Biochemist: The target is a tRNA intron endonuclease catalytic domain-containing protein from Desulfurococcaceae.

Target sequence: MGEDRTYTVKIVAVEDGRILVEGDPYLFKDLRIGLKPPSTNNYILDIAEVAYIIYSGAGKVLDEMGRELSLEDVFARYSRSKYDWVKFSVFVDLRNRGRVARVGYSENVLLVEFGSRKFAVYVAEENSPLKSGDILVWVDKALMKGYEPVLALVDAHGDVTYYTLRTQKLEDLKV

Starting minibinder: MRRLKLRILEELAREALRRDPGANVRAFLVDGGSFTPSPENDLVRVRDGDIVIFIERAEREFRRRRR

In silico complex, binder last:
């Protein structure tokens, strides 16, 4: 009665970077991934969530033709954003730290909550150029949505370091 | 009670004005929970009206769970 269960998930379509899948609702509930639109029986997954099904060992993922995909296959076939691999790396790292990361409101953001705090975790590779203007937009958007802004940097070894982001306008410095 | 935040901000502003008065927005990468000024381009070229971004290690918030 305590048998392990390996789920099967099938990709049925890809639409504007969204991956529509068929699969057992218990898998998606158990992993806390995916969205179910009210108008269909399909779930919508981000590529990081599809990859997580394979990575976690909870299931296998089939392409539209019914062929099993490796983790590498998922990114080679379905990646559409420069943030996809690094977002997956951070998604895994947060969950390994006991933080249930969820796909956020932009292609480069993950959401995580613990206690009464909510974080918007923006992802980047350590050696990629970062523009201060982009960081300002990220901070403003996170705060507007009620999240504390965080930057997650992934190094070449896959290690993730987290930084809080704060902004301050220097208008009246006092001594 | 000391205003530690204001003192740190004052120090950053003074250093920035010394190094490059032309900067409008500056980001500070703070490793290990302290600010370490550097002669490289990440030091601190701020003026009145500039926006300063602090990037500080989130050690407490994202510490690994213990069993």
């Amino acid at each position: 009665m305590g048998e392990d269960r390996t789920y099967t998930v099938k990709i049925v379509a890809v639409e504007d970077g969204r991956i529509l899948v068929e699969g057992d609702p218990y898998l998606f509930k158990d992993l806390r991934i995916g969205l179910k639109p009210p108008s269909t029986n399909n779930y919508i997954l981000d590529i990081a969530e599809v990859a997580y099904i394979i990575y976690s060992g909870a299931g296998k993922v089939l392409d539209e033709m019914g062929r099993e995909l490796s983790l590498e296959d998922v990114f080679a076939r379905y990646s559409r954003s420069k943030y996809d691999w690094v977002k997956f790396s951070v998604f895994v790292d947060l969950r390994n730290r006991g933080r249930v990361a969820r796909v956020g409101y932009s292609e480069n953001v993950l959401l995580v909550e613990f206690g009464s705090r909510k974080f918007a975790v923006y992802v980047a590779e350590e050696n990629s150029p970062l523009k201060s203007g982009d960081i300002l937009v990220w901070v403003d958007k996170a705060l507007m949505k009620g999240y504390e802004p965080v930057l997650a940097l992934v190094d070449a070894h896959g290690d993730v370091t987290y930084y809080t982001l704060r902004t301050q306008k220097l208008e009246d410095l006092k001594v | 009670m000391r205003r530690l935040k204001l003192r740190i901000l004052e120090e950053l502003a003074r250093e920035a004005l010394r190094r490059d008065p032309g900067a409008n927005v500056r980001a500070f990468l703070v490793d290990g929970g302290s600010f370490t000024p550097s002669p490289e381009n990440d030091l601190v070229r701020v003026r009145d009206g500039d926006i300063v971004i602090f990037i500080e290690r989130a050690e407490r918030e994202f510490r690994r769970r213990r069993r």

Structural biologist: All structures and binding outcomes here are computed, not measured.

Biochemist: Is a binder with phenylalanine in place of Val46, leucine in place of Asp48 and tryptophan in place of Ala58 predicted to be worse at binding than the starting design?

Structural biologist: Yes, worse. The mutations add hydrophobic bulk to the second strand and a loop, but neither design docks convincingly, so contacts offer no explanation. The start remains the incumbent, our best so far.

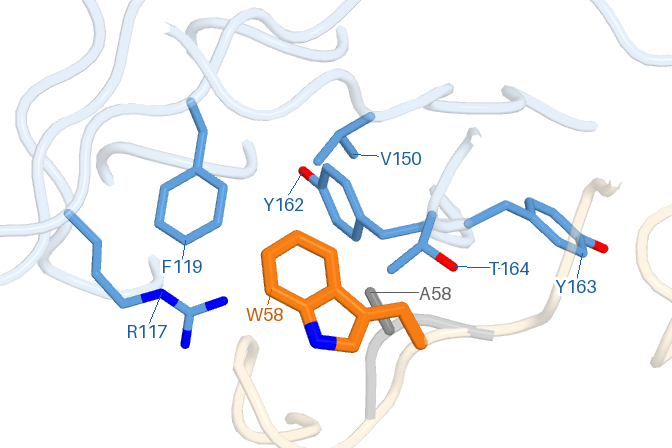
Tryptophan (orange) in place of Ala58 (gray), with target residues in blue, including Phe119, Tyr162 and Tyr163. Throughout, dashed lines are the polar contacts of just the one model drawn; the description keeps to bonds found in a majority of the models.

Biochemist: With isoleucine in place of Val52, is the mutant a poorer binder in the predictions?

Structural biologist: No, an equivalent one. A slightly larger side chain on the third strand leaves the docking uncertain, and valine stays.

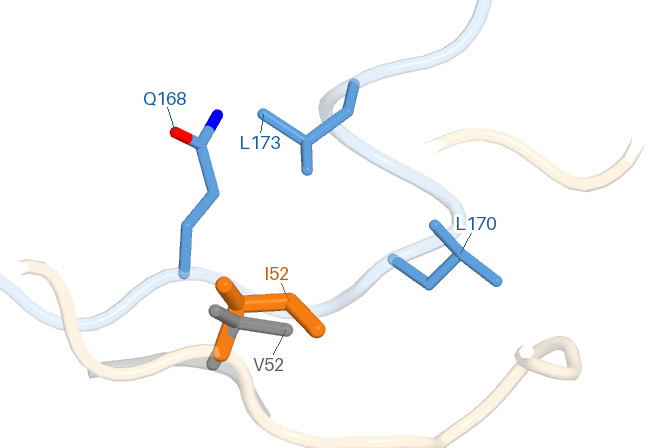
Isoleucine in place of Val52, with target Gln168, Leu170 and Leu173.

Biochemist: What does lysine in place of Glu10 do?

Structural biologist: Predicted binding holds steady. Reversing this charge on the first helix yields no reliable pose and is not kept.

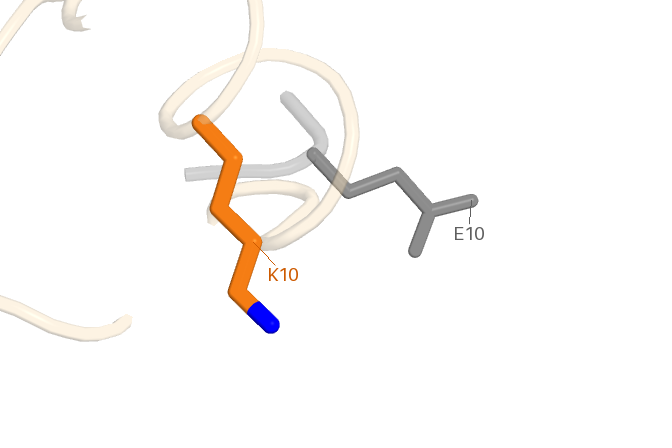
Lysine in place of Glu10, old binder overlaid on the new pose, with no target residue close enough to draw.

Biochemist: Is valine in place of Arg57 expected to be worse for binding?

Structural biologist: Yes, so arginine stays. The third strand loses a long, charged side chain, but without a trustworthy pose the cause is unclear.

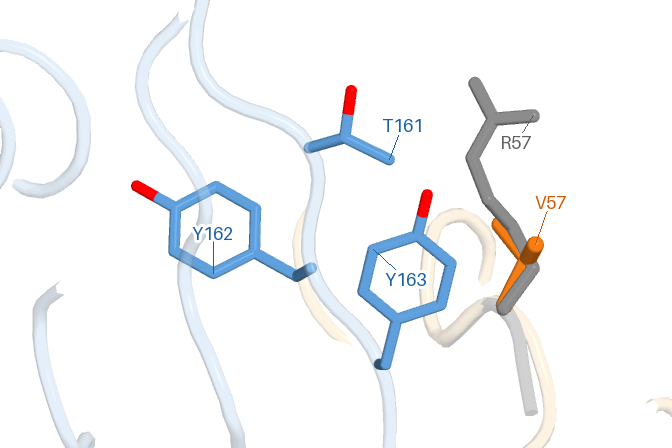
Valine in place of Arg57, with target Thr161, Tyr162 and Tyr163.

Biochemist: Does leucine in place of Glu10 make a poorer binder?

Structural biologist: No, it is predicted to be equivalent. Like lysine, a hydrophobic residue here leaves the placement unresolved, and the incumbent stands.

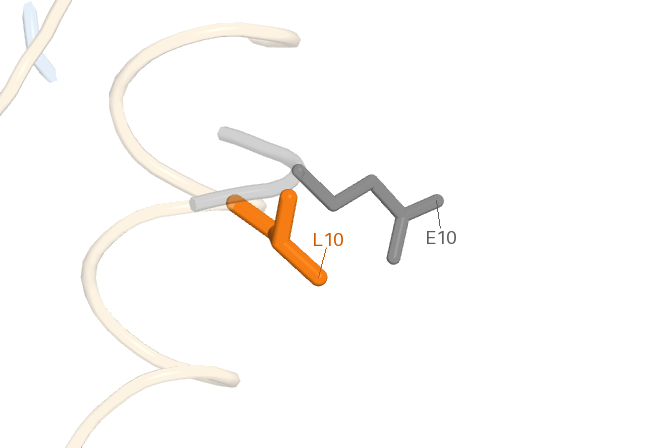
Leucine in place of Glu10, old binder overlaid on the new pose, with no target residue close enough to draw.

Biochemist: What comes of valine in place of Asp48, arginine in place of Ile53 and aspartate in place of Glu61?

Structural biologist: Predicted binding weakens, so all are dropped. Two strand positions change character and a loop side chain shortens, but with docking still uncertain, I cannot single out a cause.

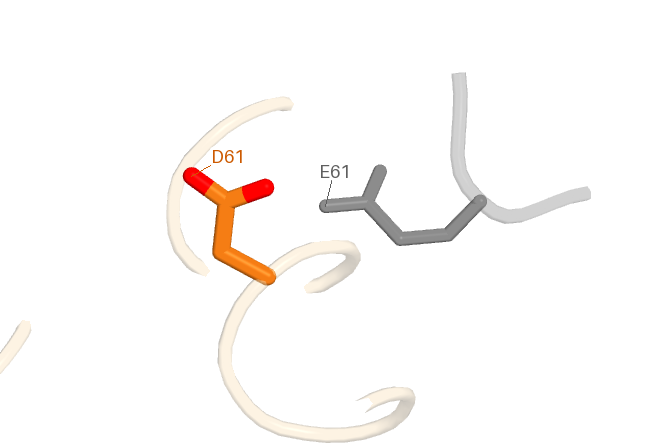
Aspartate in place of Glu61, old binder overlaid on the new pose, with no target residue close enough to draw.

Biochemist: Is the mutant with methionine in place of Ile55, proline in place of Ala58 and leucine in place of Arg65 worse at binding?

Structural biologist: Yes, the predictions put it below the incumbent. Proline removes a backbone hydrogen-bond donor just past the third strand, which might matter, but there is no dependable pose to check.

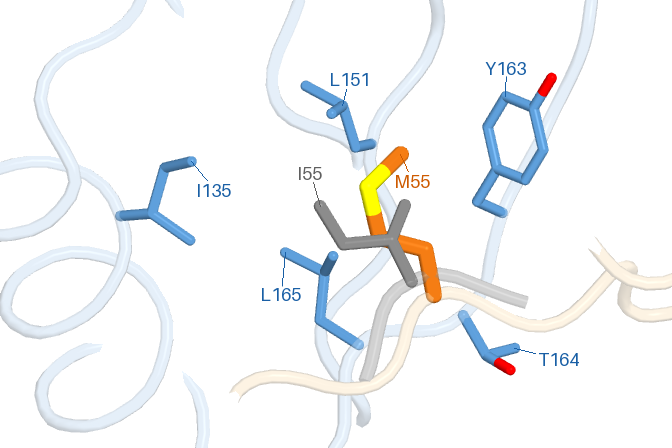
Methionine in place of Ile55, with target Leu151, Tyr163 and Leu165.

Biochemist: Does arginine in place of Glu15 give a poorer binder?

Structural biologist: No, a far better one by prediction, and it becomes the incumbent. A confident pose emerges, with this helix residue hydrogen-bonding to the backbone of target Lys174 and resting against Val175. Arginine suits a backbone carbonyl, though that contact alone may not explain the gain.

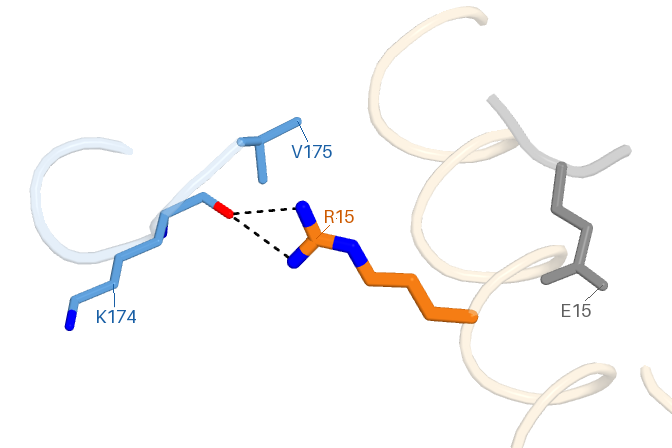
Arginine in place of Glu15, old binder overlaid on the new pose, with target Lys174 and Val175.

Biochemist: What does glutamine in place of Glu56 do?

Structural biologist: It weakens predicted binding, so glutamate stays. Both residues pair their backbone with target Thr164, and binder Phe54 even gains contact with target Leu173. The contacts do not explain the decline; perhaps the lost charge matters.

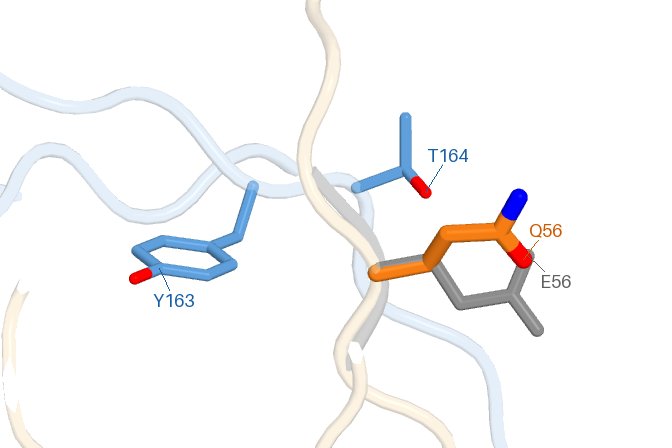
Glutamine in place of Glu56, with target Tyr163 and Thr164.

Biochemist: Is aspartate in place of Asn41 worse for binding?

Structural biologist: No, it is modelled as equivalent and is not adopted. This loop residue bonds to target Tyr163 through its backbone, which either amino acid can supply. Binder Phe54 picks up target Leu173, while binder Phe35 loses its packing against target Ser132.

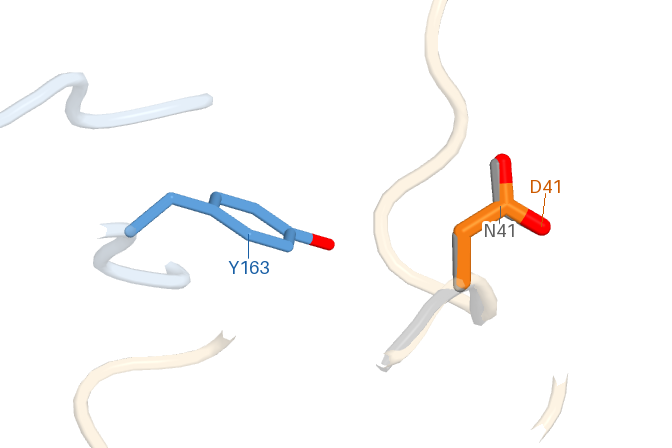
Aspartate in place of Asn41, with target Tyr163.

Biochemist: Does serine in place of Thr36 make a poorer binder?

Structural biologist: No, predicted binding is comparable, and the incumbent stays. The loop threonine lies against target Asn127, whereas serine only grazes Asn127, Ser128 and Pro129. Threonine's methyl group apparently contributes little.

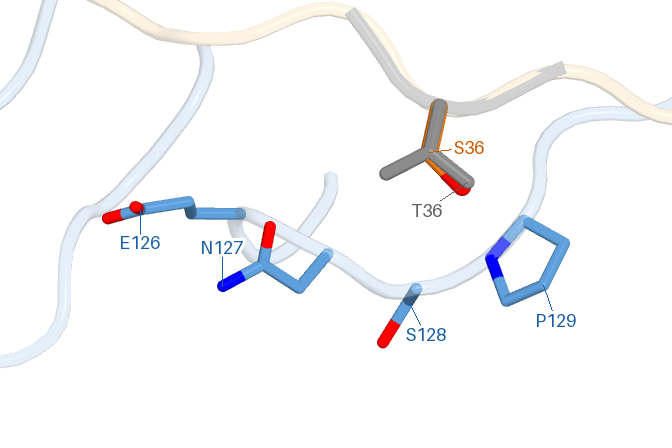
Serine in place of Thr36, with target Asn127, Ser128 and Pro129.

Biochemist: What do phenylalanine in place of Leu12, isoleucine in place of Arg57 and leucine in place of Arg63 do?

Structural biologist: They weaken predicted binding greatly and are discarded. On the helix, phenylalanine keeps leucine's contact with target Leu173 and adds Leu170. Isoleucine meets target Thr161 and Tyr163 as arginine does, and position 63 brushes target Arg97 but no longer Arg99.

Elsewhere, binder Ile8 loses target Leu170, binder Phe35 loses target Ser132, and binder Pro39 loses its backbone bond to target Tyr163. The added bulk may shift the binder, but the mutations cannot be judged separately.

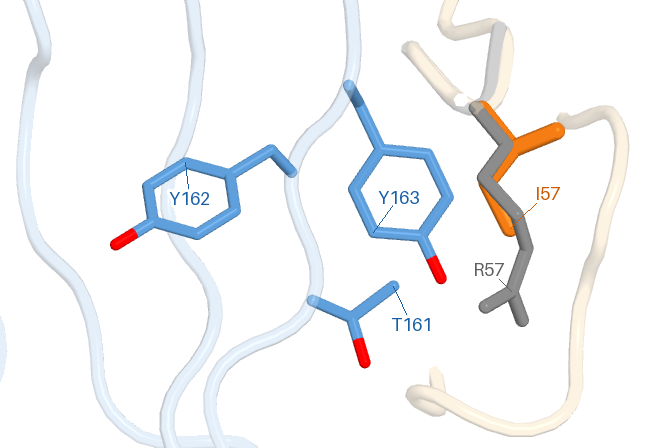
Isoleucine in place of Arg57, with target Thr161, Tyr162 and Tyr163.

Biochemist: Is the mutant with arginine in place of Ser38, isoleucine in place of Arg47 and valine in place of Ile51 worse at binding?

Structural biologist: No, it is predicted to be better and takes over as incumbent. In the loop, Arg38 keeps serine's backbone bond to target Tyr163 and reaches target Asn127 with a new hydrogen bond. On the strands, Val51 retains target Leu136 and adds Thr167, while Ile47 only skims target Leu170, against which arginine packs. Binder Lys5 now meets that leucine. The credit belongs to the combination.

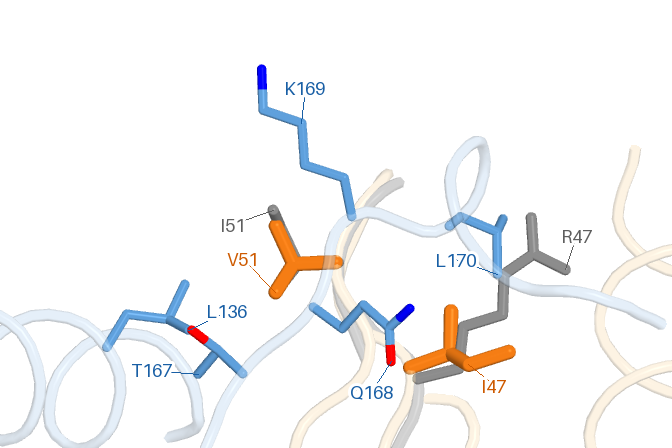
Valine in place of Ile51 and isoleucine in place of Arg47, with target Leu136, Thr167 and Leu170.

Biochemist: Does methionine in place of Ile55, by itself, give a poorer binder?

Structural biologist: No, an equivalent one in the models, so isoleucine stays. Both pack against target Tyr163 and Leu165, and methionine also reaches Leu151. This hydrophobic patch seems to accept either shape.

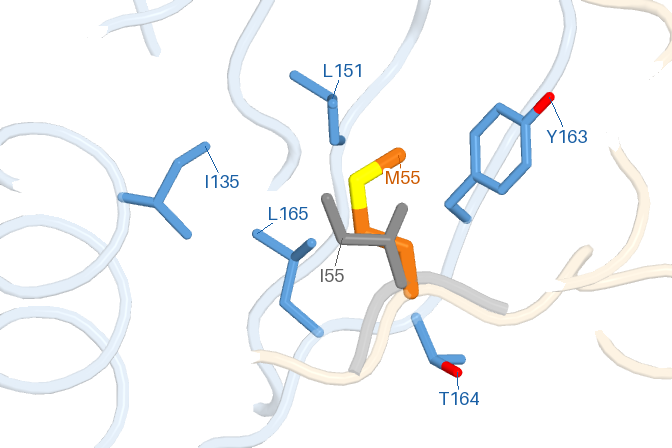
Methionine in place of Ile55, with target Leu151, Tyr163 and Leu165.

Biochemist: What does arginine in place of Pro37 do?

Structural biologist: Predicted binding weakens sharply, and proline is retained. Arginine keeps proline's contact with target Leu130 and adds packing and a hydrogen bond with Tyr163, so added contacts are no guarantee. Proline may hold the loop in shape, or a charge may be costly beside this hydrophobic surface.

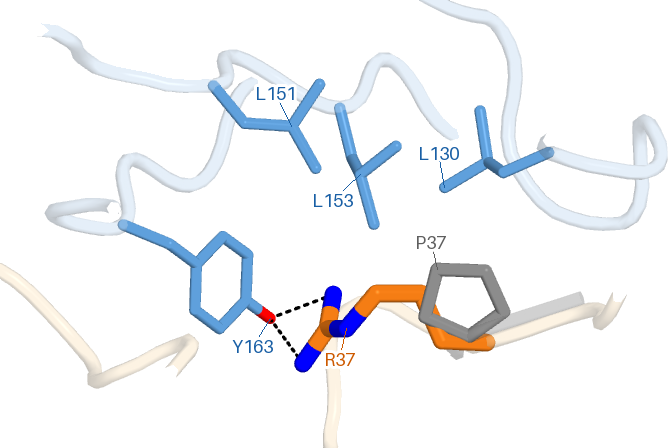
Arginine in place of Pro37, with target Leu130, Leu151, Leu153 and Tyr163.

Biochemist: Is the mutant with serine in place of Arg38, threonine in place of Asp48 and phenylalanine in place of Arg57 worse at binding?

Structural biologist: No, it is predicted to match the incumbent, which stays. Serine gives up the bond to target Asn127 but keeps the backbone bond to Tyr163. Threonine preserves aspartate's hydrogen bond and packing with target Ser132, adding Leu136. Phenylalanine takes over arginine's packing against target Thr161 and Tyr163. Gains and losses may cancel, or each may be small.

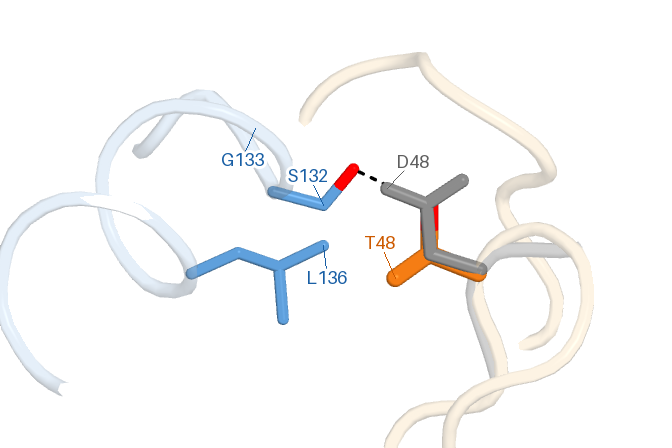
Threonine in place of Asp48, with target Ser132, Gly133 and Leu136.

Biochemist: Does glutamate in place of Arg15 make a poorer binder?

Structural biologist: No, it is computed to be equivalent, and arginine stays. The bond to the backbone of target Lys174 disappears, and glutamate finds no stable partner. That bond seems dispensable in this background, perhaps because the later mutations help secure the pose.

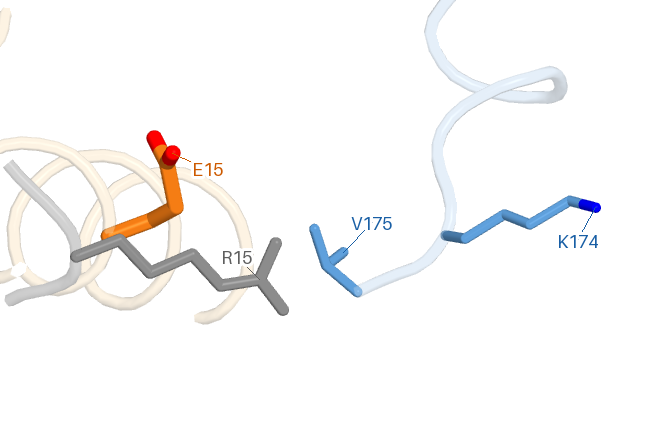
Glutamate in place of Arg15, with target Lys174 and Val175.

Biochemist: Which design is best overall?

Structural biologist: The one carrying Arg15, Arg38, Ile47 and Val51, predicted to bind far better than the start and with a confident interface: MRRLKLRILEELARRALRRDPGANVRAFLVDGGSFTPRPENDLVRVIDGDVVIFIERAEREFRRRRR

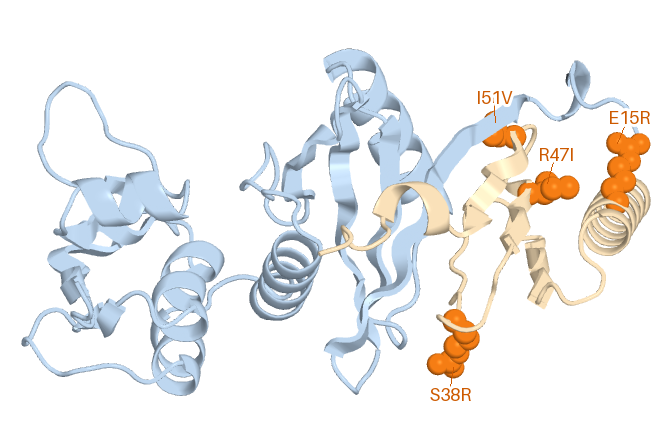
The final complex, with the target pale blue, the binder pale orange and side chains differing from the start as orange spheres.

Biochemist: What does this target want from a binder?

Structural biologist: The predictions favor backbone pairing along its edge, with binder Asp50, Val52, Phe54, Glu56 and Ala58 bonding to target Leu170, Gln168, Arg166, Thr164 and Tyr162, respectively. Binder Gly33 and Phe35 pair with target Ser132 and Leu130.

Hydrophobic side chains support that framework. Binder Phe35, Val51, Ile53 and Ile55 cover the patch around target Ile135, Leu136 and Leu165. Binder Ile8 and Leu12 meet target Leu170, Leu173 and Val175, and binder Phe62 nestles among target Leu94, Phe114, Phe119 and Tyr162. Among polar contacts, binder Asp48 hydrogen-bonds to target Ser132, and binder Glu61 forms a salt bridge with target Arg117. Several of these roles rest on the structure alone.

The models favor proline over arginine at binder position 37 and glutamate over glutamine at 56, while tolerating modest changes at 36, 41 and 55. Arginine at 15 helps the starting design greatly but is replaceable later. At 57, short branched residues appear only in poorer mutants, so arginine looks safer. Above all, the predictions argue against adding side-chain contacts at the expense of the backbone bonds and packing already in place.